The target is a small helix-turn-helix protein from Enterobacterales, possibly one domain of a longer chain. The site is a mostly helical surface, with nonpolar side chains lying between an asparagine-rich edge and an exposed aspartate. The binder is a nanobody (VHH), numbered sequentially along the chain rather than by an antibody scheme.

Target sequence: MNLCDYLKLNNISQSDYALAAGVSQGFVSQVISGRYKPKGRNAIRWAEATNWNVTPHELNSDDYPNITDGIPKNQSVA

Starting nanobody: DVQLQASGGGSVQAGGSLRLSCVASQNIDIFLFMGWYRQVPGSQRERVALITKKGTDYAGSVEGRFTISRDNAKNSIYLQMNNLKPEDSAVYYCRAVGGSSYWGQGTQVTVSS

Computed backbone of the complex, before any changes:
Amino acid sequence: MNLCDYLKLNNISQSDYALAAGVSQGFVSQVISGRYKPKGRNAIRWAEATNWNVTPHELNSDDYPNITDGIPKNQSVA
Amino acid sequence: DVQLQASGGGSVQAGGSLRLSCVASQNIDIFLFMGWYRQVPGSQRERVALITKKGTDYAGSVEGRFTISRDNAKNSIYLQMNNLKPEDSAVYYCRAVGGSSYWGQGTQVTVSS
């Protein structure tokens, strides 16, 4: 699912997610609007924080062109 | 599956203190954040305090009186509640957010005037 849907499903504000991810709320807003994409390892960090419900591919298909790119093969489910 | 167990509620007179504890069944380092919420019957749950690896945030009504903390070795978060007021009476829930949102069972806090 995209980040916007993940935040809505879990009733997470953009500011609460930004605090947890260590970024500005403005950066979260730009990612949700599609104006900006987390790059490289930041996309993995954002995806890991969602327990992979938002994938690196869904966050940045340029850096992660395949659907499973950046996802650990043996990830634990929460 | 993540399980959260909240405890430490009780009855206290206004001006008193209580400390809530929430123990997770897993290492809490995996969560995006954890927090404390409260609910009065007939109302929605409201956020009281939130803790992440990067910092904390509080509802304005409790700032300066409540302190959230975490102990990774015990897979726990805590809420120290000081200078309690009757308006703080509610069922308090702990929450953990990662792939999904997980809630503990509530613990009742009752503040008498």
């Amino acid at each position: 699912m995209n980040l916007c849907d993940y935040l809505k499903l879990n009733n997470i504000s953009q500011s609460d997610y930004a605090l947890a991810a260590g970024v500005s709320q403005g950066f979260v807003s730009q990612v949700i609007s599609g104006r900006y994409k987390p790059k490289g390892r930041n996309a993995i960090r954002w995806a890991e924080a969602t327990n992979w419900n938002v994938t690196p591919h869904e966050l940045n298909s340029d850096d992660y062109p395949n659907i499973t790119d950046g996802i650990p093969k043996n990830q634990s489910v929460a | 599956d993540v399980q959260l167990q909240a405890s430490g509620g009780g009855s206290v007179q206004a001006g008193g203190s209580l400390r809530l504890s929430c123990v997770a069944s897993q290492n809490i380092d995996i969560f995006l954040f954890m927090g404390w919420y409260r609910q009065v019957p007939g109302s929605q749950r409201e956020r009281v305090a939130l803790i992440t690896k990067k910092g904390t945030d509080y509802a304005g009504s409790v700032e300066g009186r409540f302190t959230i903390s975490r102990d990774n070795a015990k897979n726990s978060i805590y809420l120290q509640m000081n200078n309690l007021k009757p308006e703080d009476s509610a069922v308090y829930y702990c929450r953990a957010v990662g792939g999904s949102s997980y809630w503990g069972q509530g613990t009742q806090v009752t503040v008498s005037s």

At the start, the nanobody's CDR1 lays Leu32 against target Tyr17, Ala20 and Ala49, and Phe33 against target Ile12. CDR2 covers the target from Asp16 to Gly22, while framework Arg47 forms a salt bridge with that aspartate. CDR3 hydrogen-bonds to target Tyr6, Asn10 and Asn53.

Each round makes substitutions in the best design so far, the incumbent, and is judged against it. All structures and outcomes here are computed predictions, with no experimental confirmation.

## Round 1: Thr52Arg and Lys53Ser

Thr52Arg and Lys53Ser, both in CDR2, are together predicted to diminish binding. Thr52 rests against target Leu19 and Ala20, whereas Lys53 has no consistent partner. The variant cannot be placed reliably, so its contacts are unknown, but a long, charged arginine may be a poor match for that small nonpolar patch.

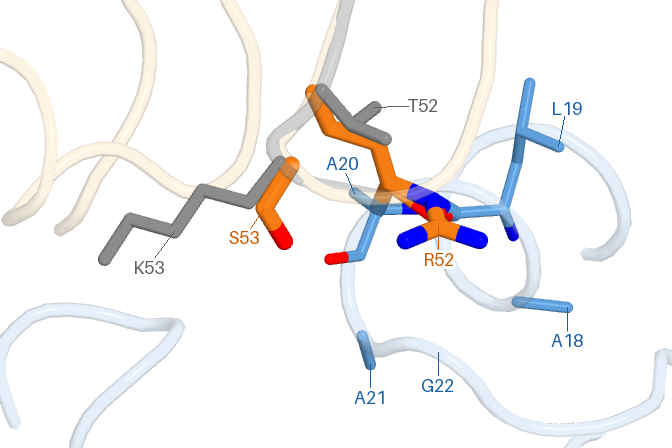
Thr52Arg and Lys53Ser near target Leu19, Ala20 and Gly22, with old side chains in gray, new ones in orange and target residues in blue. These views use one predicted model apiece and draw its polar contacts as dashes; the text counts only contacts that most of the models share.

## Round 2: Arg95Gln and Gly99Asn

With Arg95Gln and Gly99Asn in CDR3, computed binding goes down. In the incumbent, Arg95 hydrogen-bonds to the backbone of target Asn10, and the Gly99 backbone bonds to target Asn53. No trustworthy pose emerges for the variant. Glutamine may be too short to replace the arginine, though the two substitutions cannot be judged separately.

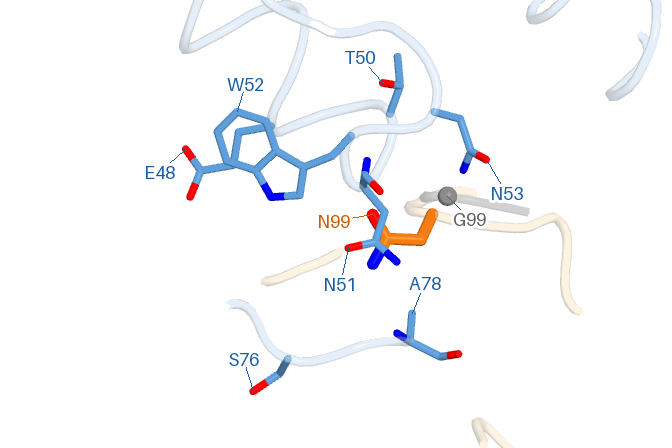
Gly99Asn, with the variant laid onto the incumbent's pose, near target Asn51, Asn53 and Ala78.

## Round 3: Gly98Asp and Tyr102Leu

The CDR3 pair Gly98Asp and Tyr102Leu underperforms in silico. The backbone of Gly98 hydrogen-bonds to target Tyr6, while Tyr102 makes no lasting contact. The variant's placement is uncertain. Position 98 is the likelier cause because it lies in the interface, although Tyr102 could help support the loop.

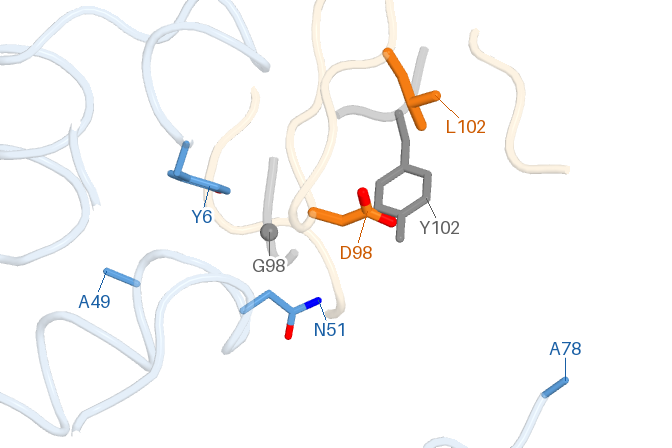
Gly98Asp and Tyr102Leu, shown with target Tyr6, Ala49, Asn51 and Ala78.

## Round 4: Leu50Phe and Ser101Leu

Combining Leu50Phe in CDR2 with Ser101Leu in CDR3 makes predicted binding weaker, so the starting design remains the incumbent. Leu50 lies against target Asp16, and the Ser101 backbone bonds to target Asn10. Both substitutions add nonpolar bulk beside polar target residues, a plausible cost that cannot be checked without a dependable pose.

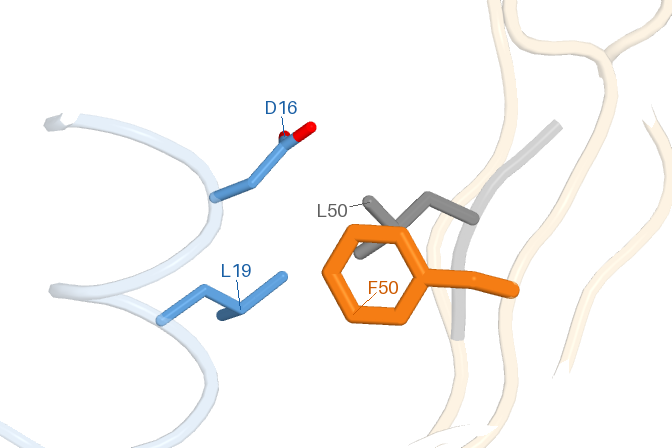
Leu50Phe beside target Asp16 and Leu19.

## Round 5: Ile30Val and Ser101Thr

Ile30Val in CDR1 and Ser101Thr in CDR3 are together predicted to boost binding, and both are carried forward. Ile30 has no regular contact, but Val30 touches the target's last residue, Ala78, whose backbone also gains a hydrogen bond with the backbone of binder Gly99.

Thr101 keeps serine's backbone bond to target Asn10 and adds hydrogen bonds to that residue's backbone and side chain. Threonine's branching may hold the hydroxyl in a more useful orientation, but the gain belongs to the pair.

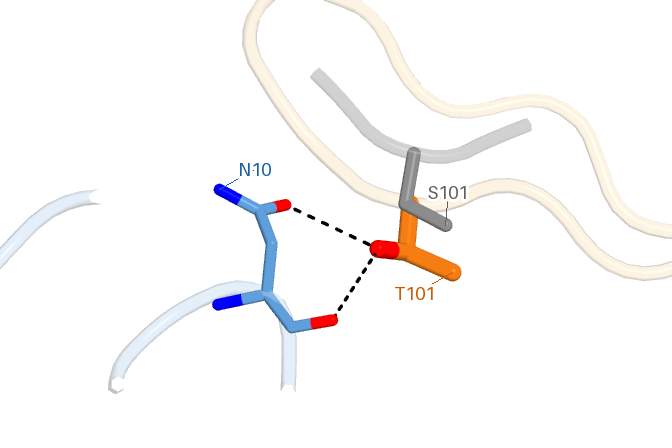
Ser101Thr beside target Asn10.

## Round 6: Asp57Lys

Asp57Lys, alone in CDR2, outperforms in silico and joins the incumbent. Asp57 holds a negative charge close to target Asp16. Lysine replaces that repulsion with a salt bridge and also hydrogen-bonds to target Ser15. With nothing else changed, the credit goes to this position, and charge complementarity is the natural explanation.

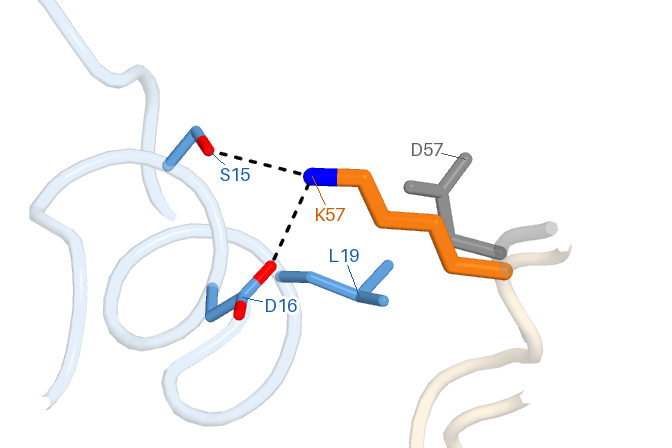
Asp57Lys with target Ser15, Asp16 and Leu19.

## Round 7: Gly55Arg and Arg95Phe

After Gly55Arg in CDR2 and Arg95Phe in CDR3, predicted binding is weaker. Arg55 settles against target Leu19, which glycine only grazes, but Phe95 loses the hydrogen bond to the target Asn10 backbone and finds no stable replacement.

Elsewhere, binder Phe33 gains contact with target Asp16, while binder Leu32, Leu50 and Lys57 lose their links to target Tyr6, Asp16 and Ser15, respectively. The new packing apparently does not repay these losses.

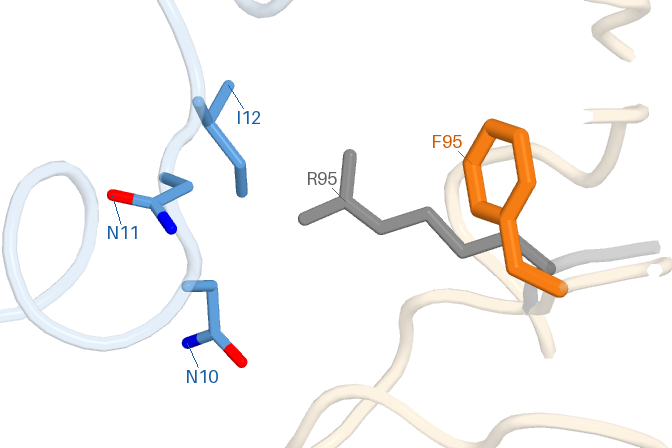
Arg95Phe near target Asn10, Asn11 and Ile12.

## Round 8: Gly98Phe and Thr101Ser

Gly98Phe and Thr101Ser in CDR3 leave computed binding about the same, and the incumbent stays. Phe98 leans on target Asn51, and the backbone bond to target Tyr6 passes from binder position 98 to Gly99. Ser101 retains only its backbone bond to target Asn10.

Binder Leu32 also loses target Tyr6 and Tyr17, and binder Val97 loses target Asn10. Gains and losses may cancel, but position 98 can evidently hold a large side chain in this setting.

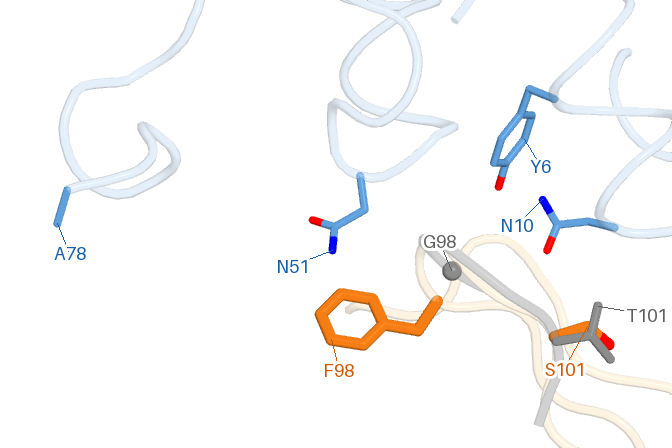
Gly98Phe and Thr101Ser with target Tyr6, Asn10, Asn51 and Ala78.

## Round 9: Arg95Ile and Ser100Asp

With Arg95Ile and Ser100Asp in CDR3, computed binding goes down sharply. In the incumbent, Arg95 bonds to the backbone of target Asn10, a residue that Ser100 only brushes. The variant has no credible pose. Isoleucine's side chain cannot donate the arginine's hydrogen bond, and the new negative charge at position 100 may add to the cost.

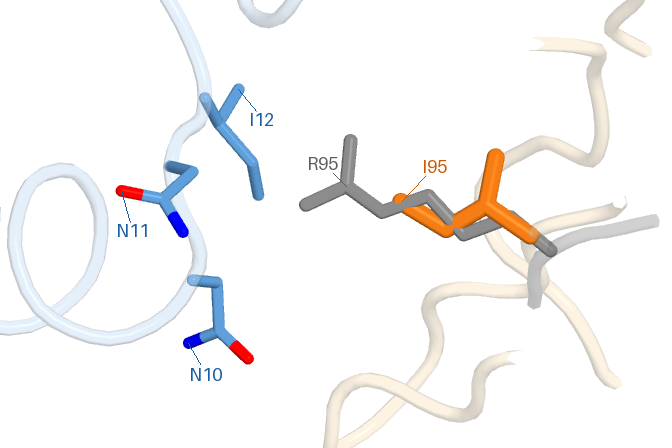
Arg95Ile near target Asn10, Asn11 and Ile12.

## Round 10: Phe33Tyr and Lys57Arg

Phe33Tyr in CDR1 and Lys57Arg in CDR2 make predicted binding stronger, and both are kept. Tyr33 preserves the ring's contact with target Ile12 and extends to target Asp16. Binder Leu32 now reaches Ile12 as well.

Arg57 keeps lysine's salt bridge to target Asp16 and hydrogen bond to target Ser15. It adds a bond to the Ser15 backbone and lies along target Ser15 and Leu19. Its broad guanidinium group can serve several acceptors at once, which probably helps, although neither substitution is tested alone.

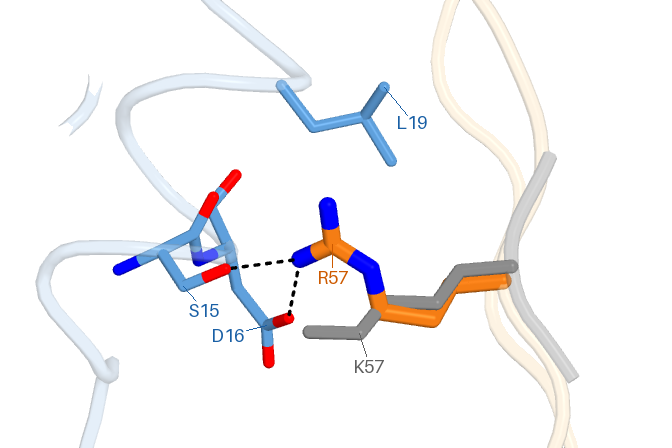
Lys57Arg with target Ser15, Asp16 and Leu19.

## Round 11: Val30Leu and Thr101His

Val30Leu in CDR1 with Thr101His in CDR3 underperforms in silico by a wide margin. Position 30 only skims target Asn51 with either side chain. His101 bonds to the backbone of target Asn10 and touches target Asn11, but gives up threonine's bonds to the Asn10 side chain.

Binder Leu32 and Gly98 both lose their hold on target Tyr6, suggesting that the larger ring may displace CDR3.

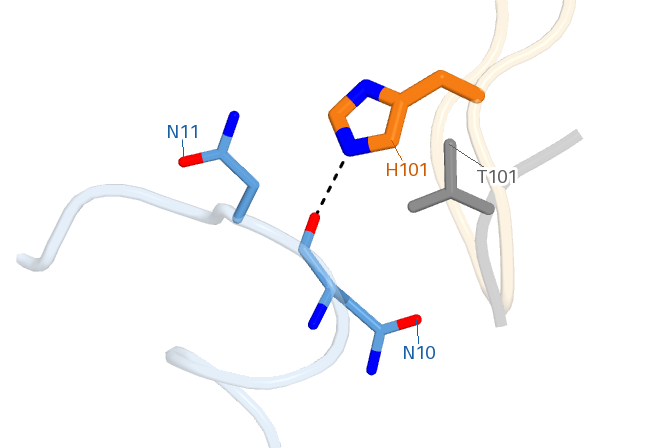
Thr101His beside target Asn10 and Asn11.

## Round 12: Val97Ile and Thr101Val

Val97Ile and Thr101Val, both in CDR3, are predicted to diminish binding greatly. Val97 fits against target Asn10 and Ile12, and Thr101 hydrogen-bonds to that same asparagine. The variant cannot be positioned with confidence. Valine mimics threonine's shape without its hydroxyl, so lost hydrogen bonding is a reasonable guess, as is crowding by the larger Ile97.

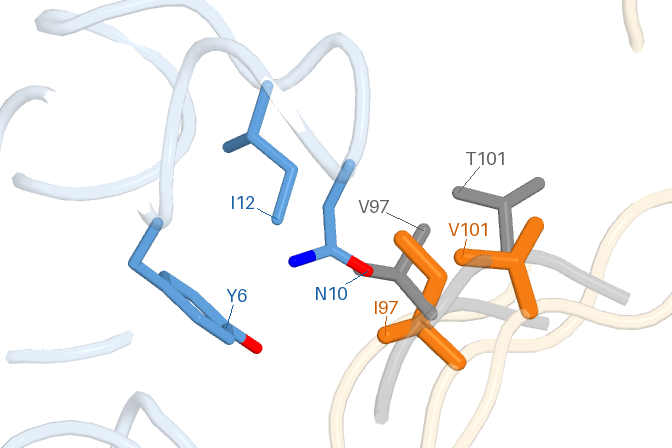
Val97Ile and Thr101Val with target Tyr6, Asn10 and Ile12.

## Round 13: Arg57Asp

Arg57Asp restores the starting residue in CDR2, and predicted binding is far weaker. The salt bridge to target Asp16 and the hydrogen bonds to target Ser15 vanish, leaving only a glancing contact with target Leu19. Binder Leu32 also slips off target Ile12. This mirrors round 6 and supports the inference that position 57 should be long and positively charged.

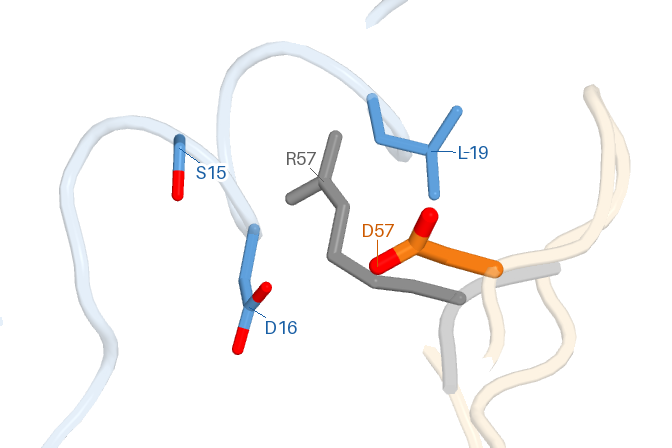
Arg57Asp with target Ser15, Asp16 and Leu19.

## Round 14: Tyr33Phe and Ser100Gly

With Tyr33Phe in CDR1 and Ser100Gly in CDR3, computed binding goes down steeply. Phe33 still meets target Ile12 but no longer reaches target Asp16, and binder Leu32 loses Ile12. Position 100 just grazes target Asn10 before and after.

The contact changes point toward the tyrosine hydroxyl, in keeping with round 10. However, glycine could also loosen CDR3 in a way that contacts would not show.

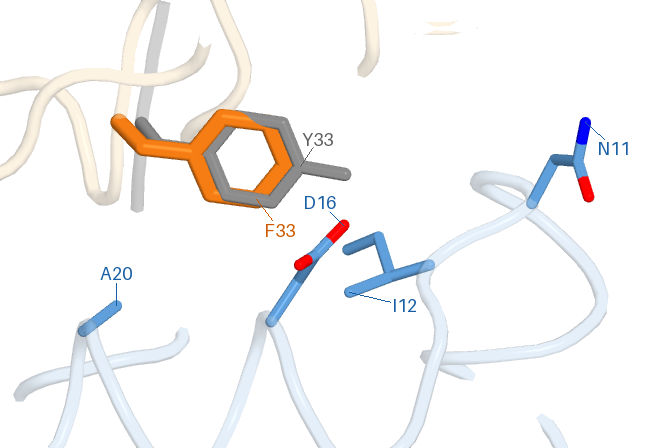
Tyr33Phe among target Asn11, Ile12, Asp16 and Ala20.

## Round 15: Gly98Asp

Gly98Asp, this time alone in CDR3, is predicted to diminish binding severely. Gly98 bonds through its backbone to target Tyr6, and the variant yields no reliable pose for comparison. Since phenylalanine is tolerated here in round 8, size alone is an unlikely explanation. More probably, a carboxylate is costly to bring against this surface without a compensating partner.

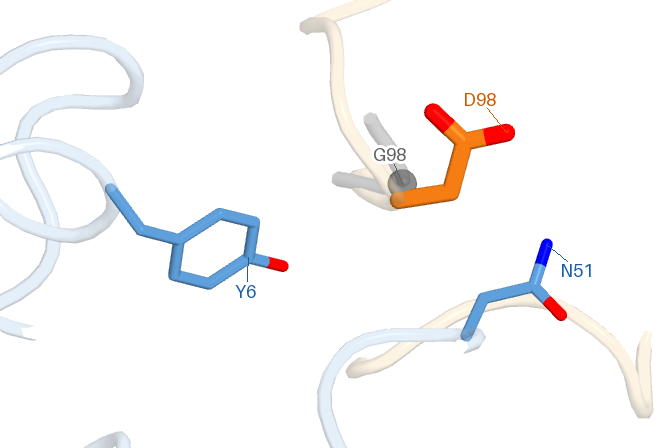
Gly98Asp near target Tyr6 and Asn51.

## Round 16: Leu32Tyr and Thr52Ile

Leu32Tyr in CDR1 with Thr52Ile in CDR2 underperforms heavily in silico. Leu32 nestles among target Tyr6, Ile12, Tyr17, Ala20 and Ala49. Tyr32 keeps only the alanines and picks up target Glu48, while Ile52 meets target Leu19 and Ala20 just as threonine does.

Binder Val30 gains contacts with target Asn51 and Ser76, and binder Tyr33 with target Ala20, but binder Val97 loses target Ile12. The likeliest reading is that tyrosine does not fit the leucine's nonpolar niche and shifts the surrounding interface.

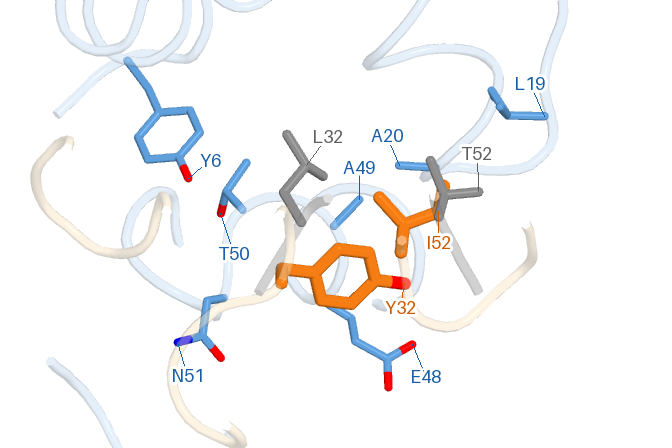
Leu32Tyr and Thr52Ile with target Tyr6, Leu19, Ala20, Glu48 and Ala49.

## Round 17: Gly99Arg and Ser100Thr

With Gly99Arg and Ser100Thr in CDR3, computed binding goes up, and both enter the incumbent. Gly99 makes only fleeting contacts. Arg99 lies against target Asn53 and uses its backbone to hydrogen-bond to target Asn10 and to the backbone of target Ala78.

Thr100 stays peripheral like the serine, brushing target Leu9 and Asn10, and binder Leu32 loses target Tyr6. Because the new bonds come from the main chain, the pair may work by settling the loop's conformation.

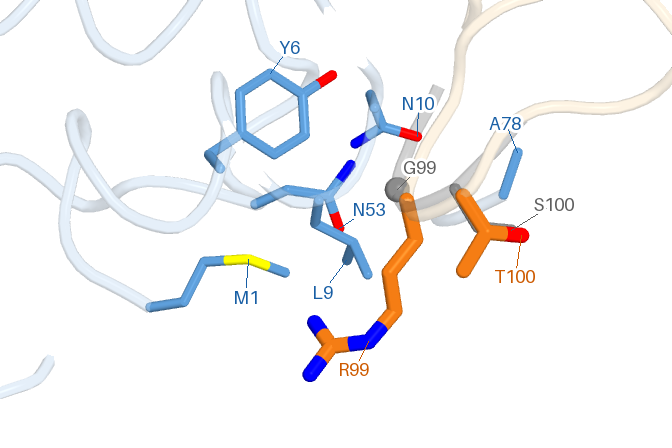
Gly99Arg and Ser100Thr with target Tyr6, Leu9, Asn10, Asn53 and Ala78.

## Round 18: Arg57Asn and Thr101Asp

Arg57Asn in CDR2 and Thr101Asp in CDR3 make predicted binding much weaker. In the incumbent, Arg57 engages target Ser15, Asp16 and Leu19, and Thr101 bonds to target Asn10. The variant's contacts cannot be read from its uncertain pose. Asparagine cannot form the salt bridge and aspartate lacks threonine's hydroxyl donor, so either could be responsible.

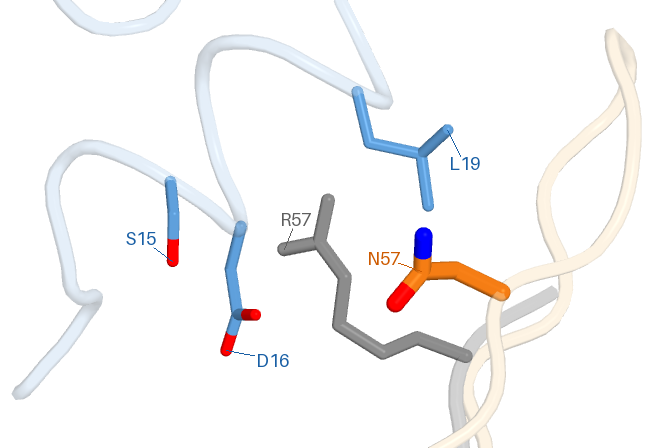
Arg57Asn near target Ser15, Asp16 and Leu19.

## The resulting design

The best design overall comes from round 17. It carries Ile30Val, Phe33Tyr, Asp57Arg, Gly99Arg, Ser100Thr and Ser101Thr. Its predicted binding is far stronger than the starting design's, and its interface is modelled with confidence.

Final nanobody: DVQLQASGGGSVQAGGSLRLSCVASQNIDVFLYMGWYRQVPGSQRERVALITKKGTRYAGSVEGRFTISRDNAKNSIYLQMNNLKPEDSAVYYCRAVGRTTYWGQGTQVTVSS

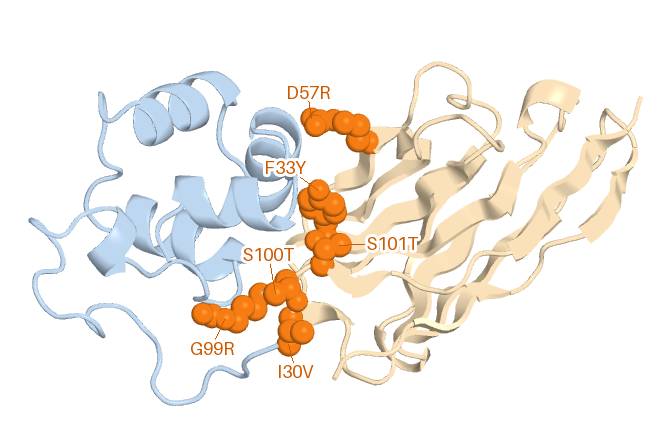
The whole final complex, with the target in pale blue, the nanobody in pale orange and side chains that differ from the start as orange spheres.

## What this target wants

The predictions most clearly favor positive charge facing target Asp16. Binder Arg47 supplies some throughout, and lysine and arginine at position 57 each beat aspartate in a direct comparison. The arginine also engages target Ser15 and Leu19.

On the target's nonpolar patch around Ile12, Tyr17, Ala20 and Ala49, they favor leucine at binder position 32, flanked by Tyr33 and a compact Val97, with Leu50 and Thr52 along the adjoining helix surface. Around target Asn10, they favor hydrogen bonding from binder Arg95, a small hydroxyl-bearing Thr101 and the CDR3 backbone, with Arg99 and Thr100 in the loop. These preferences come from paired substitutions and are less certain individually.

The clearest thing to avoid in these models is aspartate at binder position 57 or 98. Designs also fare worse when they replace Arg95, enlarge the residues at 32, 50, 52 or 97, or put a side chain without a hydroxyl at 101, though each of those changes comes with a second substitution.